Engineer: The target is ribose 1,5-bisphosphate phosphokinase PhnN from an Alphaproteobacteria bacterium, with this sequence: MSGALFLIVGPSGAGKDTLIAGARNYLSEGYAFPRRTITRPVQSGGEDHIAANVAAFEAQERAGAFALSWRAHGVAYGIPTNIVEYLANGTHVVINVSRTVVADAKARFAPTRVILVTASPTVLRERLQARGREAPDGIDERLNRAQPVTADAVVVNDGALEPAVEAFVTALKG

The starting minibinder is: DFEEKLAEADRLLREARREGVTFAEYDRLAREFERVYRASTPEEKEIFNNFPNAFRTVRFLMERQ

In silico complex, binder last:
Amino acid sequence: MSGALFLIVGPSGAGKDTLIAGARNYLSEGYAFPRRTITRPVQSGGEDHIAANVAAFEAQERAGAFALSWRAHGVAYGIPTNIVEYLANGTHVVINVSRTVVADAKARFAPTRVILVTASPTVLRERLQARGREAPDGIDERLNRAQPVTADAVVVNDGALEPAVEAFVTALKG
Amino acid sequence: DFEEKLAEADRLLREARREGVTFAEYDRLAREFERVYRASTPEEKEIFNNFPNAFRTVRFLMERQ
Repeated sequence: MSGALFLIVGPSGAGKDTLIAGARNYLSEGYAFPRRTITRPVQSGGEDHIAANVAAFEAQERAGAFALSWRAHGVAYGIPTNIVEYLANGTHVVINVSRTVVADAKARFAPTRVILVTASPTVLRERLQARGREAPDGIDERLNRAQPVTADAVVVNDGALEPAVEAFVTALKG
Repeated sequence: DFEEKLAEADRLLREARREGVTFAEYDRLAREFERVYRASTPEEKEIFNNFPNAFRTVRFLMERQ
């Protein structure tokens, strides 16, 4: 029986990577948390990803080294193809992806589960402003333009981390 | 040179992914890739380390056919 592909989506500032890191501590067997390959330097904000320059990313993409890939705001993102092996062996895979790849992922992998991680607009704005992001108007516009996605579970990350991680782990088990 | 290594890794993996590749052909391509990978610096390996994963996936899929 194959593992499920868990697609973690949600707006910037929702804390998706924090929840994924927290879940990794609790779900050691039966779950894989692959690192994304991103054309952004690793030293920018402490995200645990594989940094690649554009040429290296494009070579990997062209050669078929990514199961899924996309671009957002001048940055490219790739999910390693070894998720195919994990899923075939019954291991669940948890990945942070853009909403734009959800339909493609559902067409290529089964079963899939979509988990929306979000927070209130006020909390999202505060988190993005604290990181020195662009003007608040741009933040609000991005939140308002988000493509609707049908989620199998919603995790609201407004407050304390521990309850949000617990809810997220529950969604990964369900 | 890193660019040459990257071009070689790209070519080898694309060849390994072609339809109808035999296990003997795969083994030759994977050994060639291993030589490129071993000759790479730690920094270079960090940049293109998804290629080893992709080679393993190709082998996995071949074994399931």

Analyst: Every structure and outcome here comes from prediction rather than measurement.

Engineer: The first mutant is Glu43Arg, in the binder's third helix, where the glutamate makes no lasting contact with the target. Briefly, what is the predicted effect on binding?

Analyst: It impairs it. The mutant cannot be placed reliably on the target, and the contacts do not explain why. The starting design is the current lead.

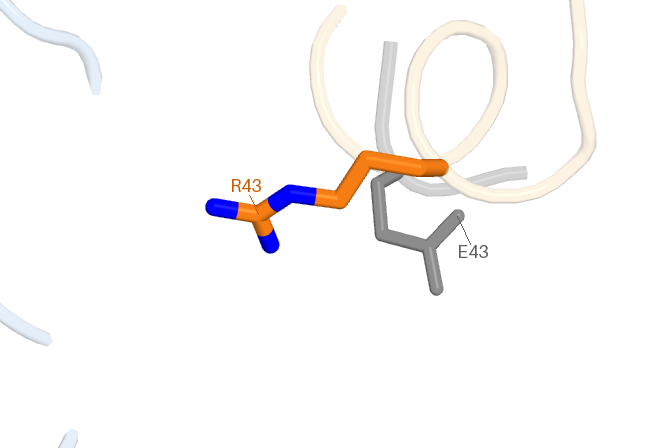
Close-up of Glu43Arg, with the old side chain gray and the new one orange; target residues, blue in these close-ups, are too distant to be drawn. Here and below, any dashes link polar atoms that lie close in one sampled model; only those that persist from model to model count as bonds in the text.

Engineer: Leu6Ile and Asp10Gln come together in the first helix. Leu6 rests against the target's Ala56 and Ala59, while Asp10 touches Ala59 and forms a salt bridge with the target's Arg62. True or false: predicted binding changes very little.

Analyst: False; predicted binding deteriorates, and no dependable complex emerges. Glutamine cannot form the salt bridge, and isoleucine branches closer to the backbone than leucine. Either could be responsible.

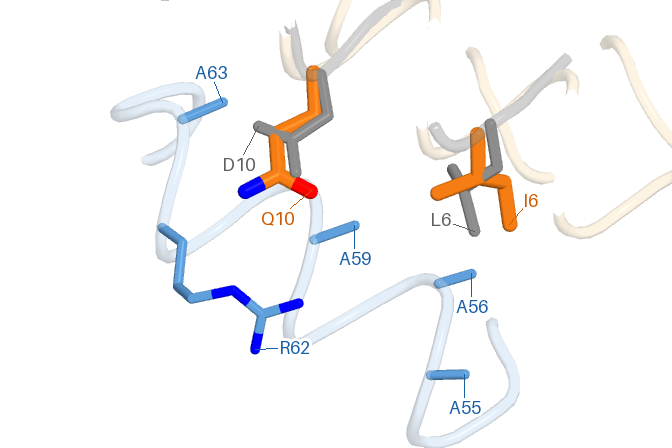
Leu6Ile and Asp10Gln, with the target's Ala55, Ala56, Ala59, Arg62 and Ala63.

Engineer: Near the end of the binder's third helix, Arg64 just grazes the target's Ala88. Does Arg64Asn improve complementarity?

Analyst: No, modelled binding worsens greatly, and the binder's placement becomes uncertain. Asparagine is shorter and uncharged, but so faint a contact does not account for so large a loss.

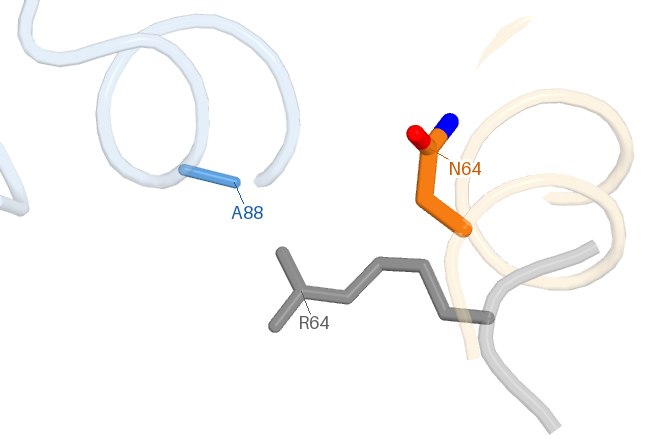
Arg64Asn, with the target's Ala88.

Engineer: Take Phe2Arg with Ala54Arg. Phe2, in the first helix, brushes the target's Asn53, and Ala54, in the third, sits against the target's Ala65. Explain whether this mutant gains or loses predicted affinity.

Analyst: It is predicted to lose a great deal, with no convincing bound arrangement. Arginine may be too bulky where two alanines meet, although its effect cannot be separated from that of Phe2Arg.

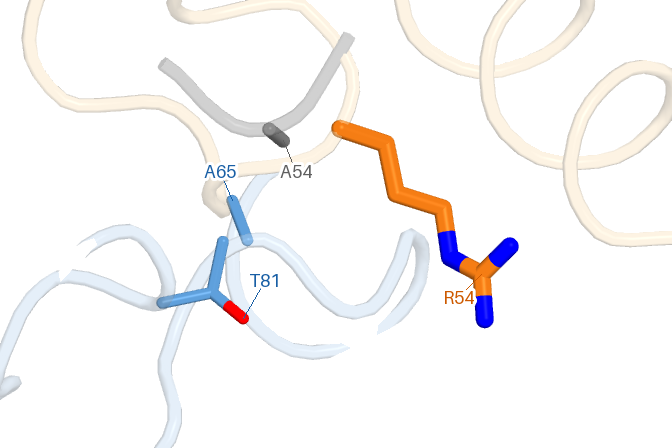
Ala54Arg, with the target's Ala65 and Thr81.

Engineer: Arg17, in the binder's first helix, hydrogen-bonds to the backbone of the target's Ala63 and lies against Gly64. In brief, what does Arg17Lys do to binding?

Analyst: It severely impairs predicted binding, leaving no trustworthy contacts to inspect. Lysine keeps the positive charge, which suggests that this target loop needs arginine's reach or its flat, hydrogen-bonding guanidinium group.

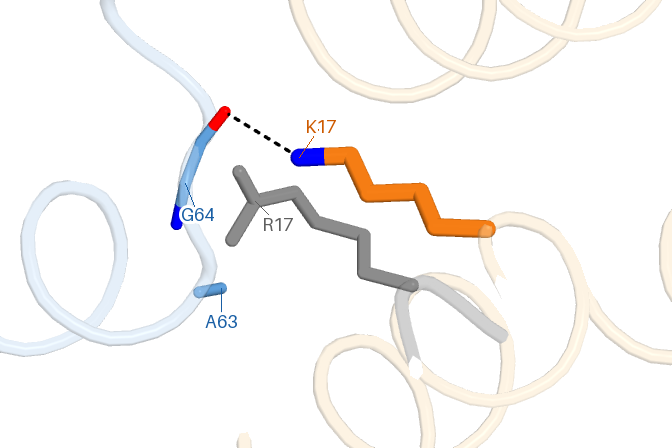
Arg17Lys, with the target's Ala63 and Gly64.

Engineer: Leu61, in the binder's third helix, lightly touches the target's Val84. True or false: Leu61Ala makes little difference to binding.

Analyst: False; computed binding deteriorates, and the docking is unclear. Leucine may provide nonpolar cover at the interface edge or support the binder's own fold, both of which a methyl group would do less well.

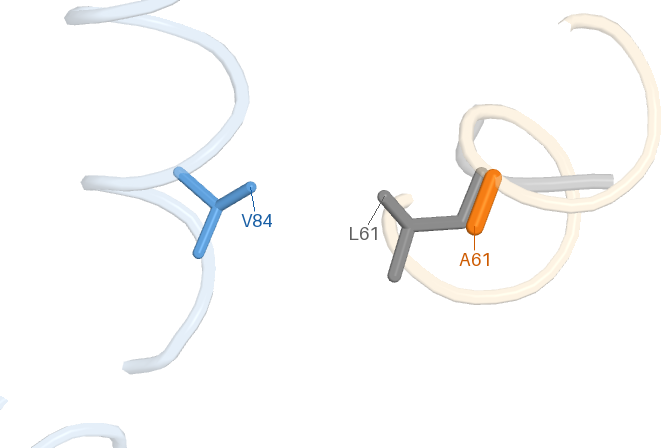
Leu61Ala, with the target's Val84.

Engineer: Glu15, in the binder's first helix, has no persistent target contact, and Asn49, in the third, leans on the target's Ile50. Do Glu15Arg and Asn49Asp together improve the fit?

Analyst: No, predicted binding worsens sharply, and the complex is poorly defined. A charged carboxylate beside the target's nonpolar Ile50 may be costly, but the charge reversal at binder position 15 could also contribute.

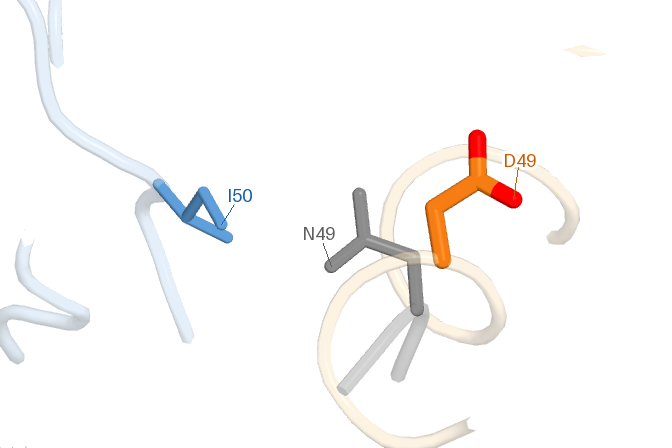
Asn49Asp, with the target's Ile50.

Engineer: Asp10Glu lengthens the binder side chain that touches the target's Ala59 and pairs with Arg62. Does the mutant gain or lose affinity against the current lead?

Analyst: It gains a great deal of predicted affinity and becomes the current lead. Glu10 keeps the salt bridge and nestles against the target's Ala59, Arg62 and Ala63. The binder's Thr57 also gains a hydrogen bond to the backbone of the target's Thr81. The extra methylene probably allows closer packing while preserving the charge pair.

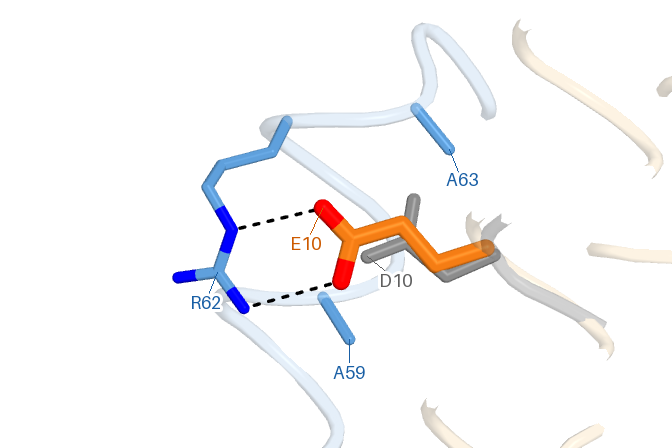
Asp10Glu, with the target's Ala59, Arg62 and Ala63.

Engineer: Glu34, in the binder's second helix, has no regular partner on the target. Briefly, Glu34Met and binding?

Analyst: Essentially no predicted effect, probably because methionine does not engage the target either. A hydrogen bond appears between the binder's Thr57 and the target's Glu85 without evident benefit, and the substitution is not kept.

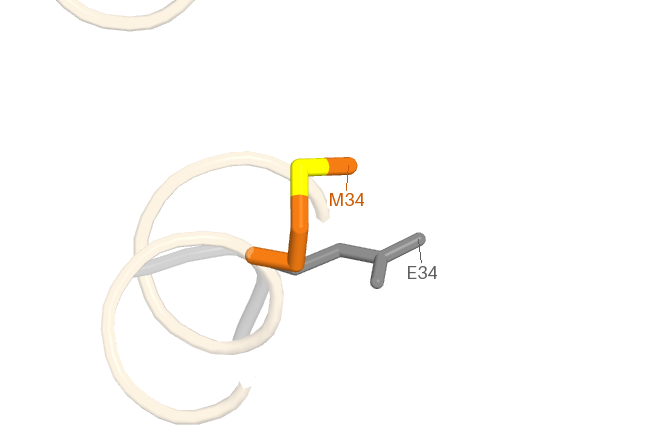
Glu34Met, with no target residue near enough to be drawn.

Engineer: Ile47, in the binder's third helix, makes a backbone hydrogen bond to the target's Gln60. True or false: Ile47Tyr leaves binding much like that of the current lead.

Analyst: False; modelled binding deteriorates badly, with no reliable placement. Tyrosine offers the same backbone, so the likely trouble is fitting its large ring against the target around Gln60.

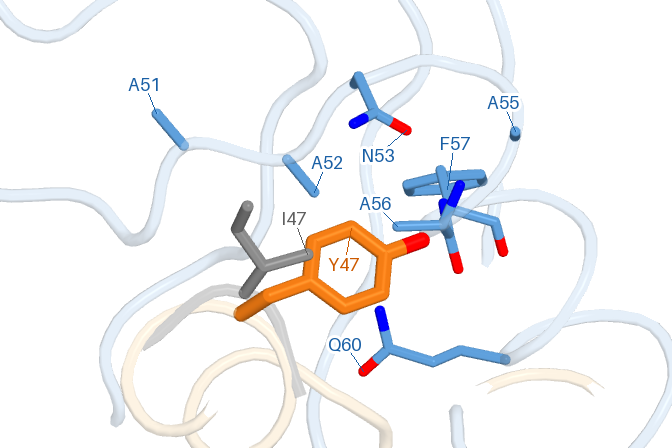
Ile47Tyr, with target residues including Ala52, Ala56, Phe57 and Gln60.

Engineer: In the current lead, Leu6 covers the target's Ala55, Ala56 and Ala59, while Glu10 contacts Ala59 and Ala63 and pairs with Arg62. Do Leu6Asn and Glu10Lys improve complementarity?

Analyst: No, expected binding is much worse, and no clear complex emerges. Lysine plausibly repels the target's Arg62, and polar asparagine is a poor match for an alanine patch. Their separate shares are unknown.

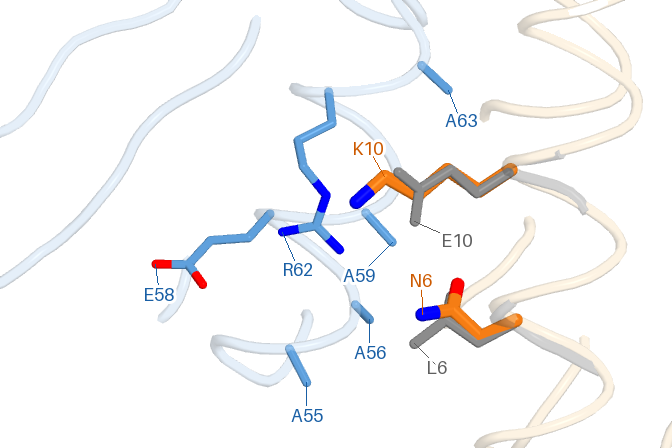
Leu6Asn and Glu10Lys, with target residues including Ala55, Ala56, Ala59 and Arg62.

Engineer: Leu6Met alters only the binder leucine over the target's Ala55, Ala56 and Ala59. Explain whether affinity rises or falls.

Analyst: Predicted affinity falls. Met6 reaches Ala56 and Ala59 but not Ala55, and the binder's Ile47 and Asn50 lose their backbone hydrogen bonds to the target's Gln60. The flexible, unbranched side chain may seat the binder differently. Leucine stays.

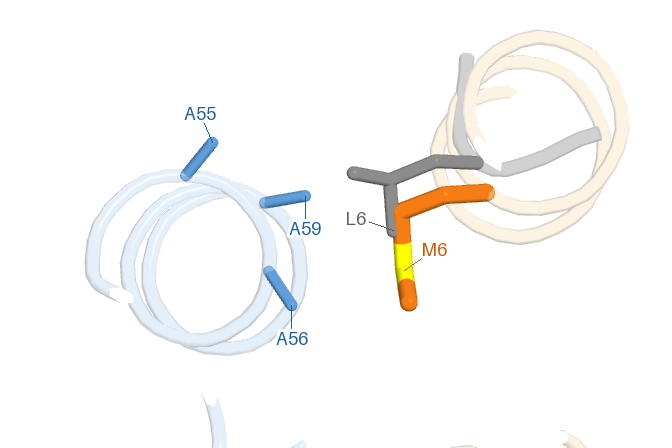
Leu6Met, with the target's Ala55, Ala56 and Ala59.

Engineer: The binder's Asn53, in the third helix, rests on the target's Asn82. In short, how does Asn53Asp affect binding?

Analyst: It greatly impairs computed binding, and the bound position is unresolved. The shape hardly changes, so charge is the likely cause. A carboxylate may be hard to shield from water here, or may be repelled by the target's Glu85.

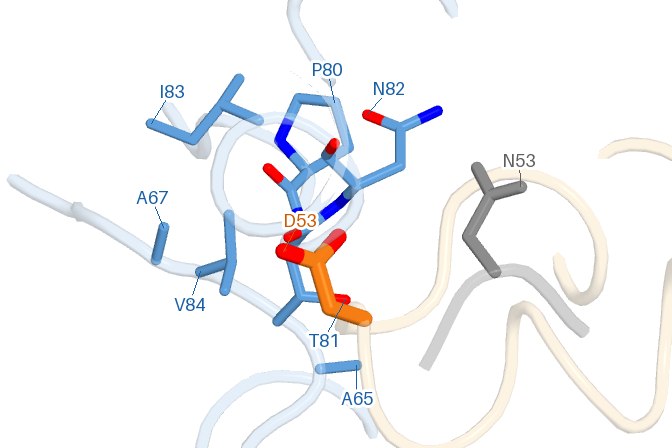
Asn53Asp, with target residues including Pro80, Thr81, Asn82 and Val84.

Engineer: Asp1Ser changes the binder's N-terminus, and Pro52Lys its third helix. Neither original residue holds a contact with the target. True or false: together they change binding very little.

Analyst: False; predicted binding improves, and this mutant becomes the current lead. Neither new residue steadily touches the target, but other contacts shift. The binder's Phe2 now meets the target's Ala56, Ile47 lies against the target's Gln60, and Asn53 makes a backbone hydrogen bond to the target's Thr81. The binder's Ile47 and Asn50 lose their backbone bonds to Gln60, and its Asn49 leaves the target's Ile50. Removing a proline may let the helix settle better, though neither substitution is tested alone.

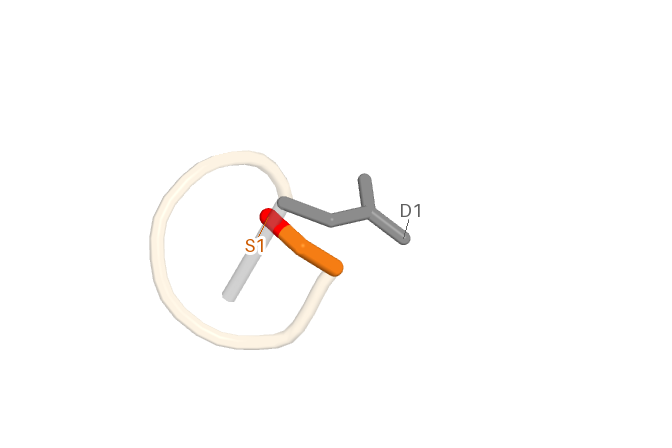
Asp1Ser, with no target residue near enough to be drawn.

Engineer: In the binder's first helix, Leu6 now sits on the target's Ala56 and Ala59, and Arg14 on Ala63. Do Leu6Arg and Arg14Phe make a better match?

Analyst: No, modelled binding worsens. Arg6 stretches across the target's Ala55, Ala56 and Ala59, while Phe14 only skims Arg62 and Ala63. A charge over the nonpolar patch, looser packing at position 14, or both may be responsible. Neither substitution is kept.

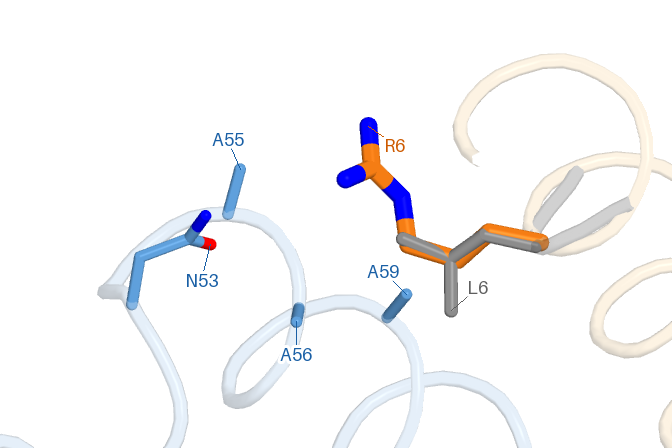
Leu6Arg, with the target's Asn53, Ala55, Ala56 and Ala59.

Engineer: The binder's Asn53 and Ala54 touch the target's Asn82 and Ala65 respectively, and both make backbone hydrogen bonds to its Thr81. Does Asn53Tyr with Ala54Gly gain or lose affinity?

Analyst: Neither; predicted affinity is about conserved. Both backbone bonds persist, and Tyr53 contacts the target's Pro80 as well as Asn82, while Gly54 gives up Ala65. The binder's Arg14 and Phe51 pick up the target's Arg62 and Ala63 respectively. Gains and losses may cancel, and the current lead stands.

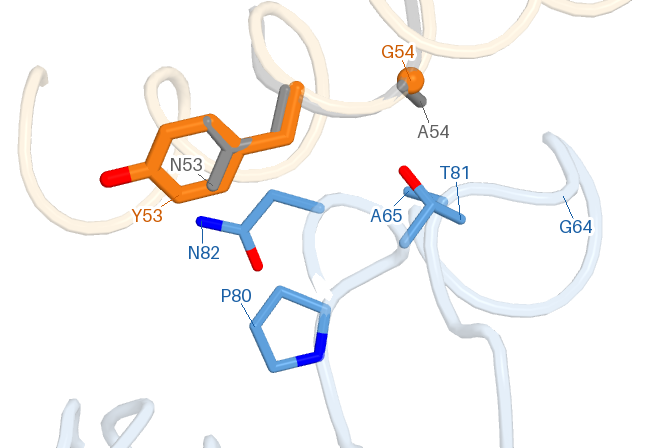
Asn53Tyr and Ala54Gly, with the target's Gly64, Ala65, Pro80, Thr81 and Asn82.

Engineer: The binder's Ile47 lies against the target's Ala52 and Gln60. Briefly, Ile47Val and binding?

Analyst: No appreciable effect is predicted, so isoleucine stays. Valine keeps the Gln60 contact and loses Ala52. Taken with the tyrosine result, this suggests the position tolerates trimming better than added bulk.

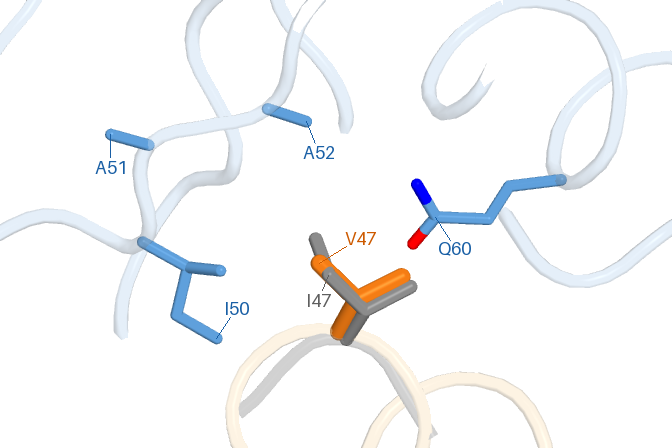
Ile47Val, with the target's Ile50, Ala51, Ala52 and Gln60.

Engineer: Which design is best overall?

Analyst: The one carrying Asp1Ser, Asp10Glu and Pro52Lys. It is predicted to bind far better than the start, with a confidently modelled interface. Its sequence is: SFEEKLAEAERLLREARREGVTFAEYDRLAREFERVYRASTPEEKEIFNNFKNAFRTVRFLMERQ

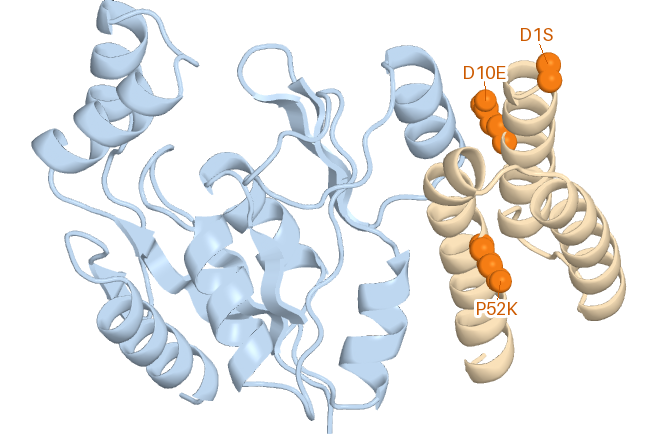
The final complex, with the target pale blue, the binder pale orange and the side chains that differ from the start as orange spheres.

Engineer: What does this target want from a binder?

Analyst: The predictions favor two helices laid over an alanine-rich surface and held by well-placed polar contacts. On the binder's first helix, they favor leucine at position 6 against the target's Ala56 and Ala59, glutamate at 10 to pair with its Arg62, and arginine at 17 beside its Gly64. The binder's Phe2 and Leu13 add nonpolar packing.

On the third helix, they favor a compact branched residue at 47 against the target's Gln60, an uncharged one at 53 by its Asn82, and probably a small one at 54 by its Ala65. Serine at 1 and lysine at 52 are favored as a pair, apparently indirectly. Other binder residues carry contacts but are never varied: Glu46 pairs with the target's Arg35, Asn50 hydrogen-bonds to its Thr37 and Gln60, Phe51 rests on its Gln60, Thr57 bonds to its Thr81 and Glu85, and Phe60 covers its Glu85 and Ala88.

The predictions disfavor methionine at binder position 6, lysine at 17, tyrosine at 47 and aspartate at 53, and paired substitutions argue against giving up the acid at 10. They also favor leaving Glu43, Leu61 and Arg64 in place, even though these binder residues show little or no contact with the target.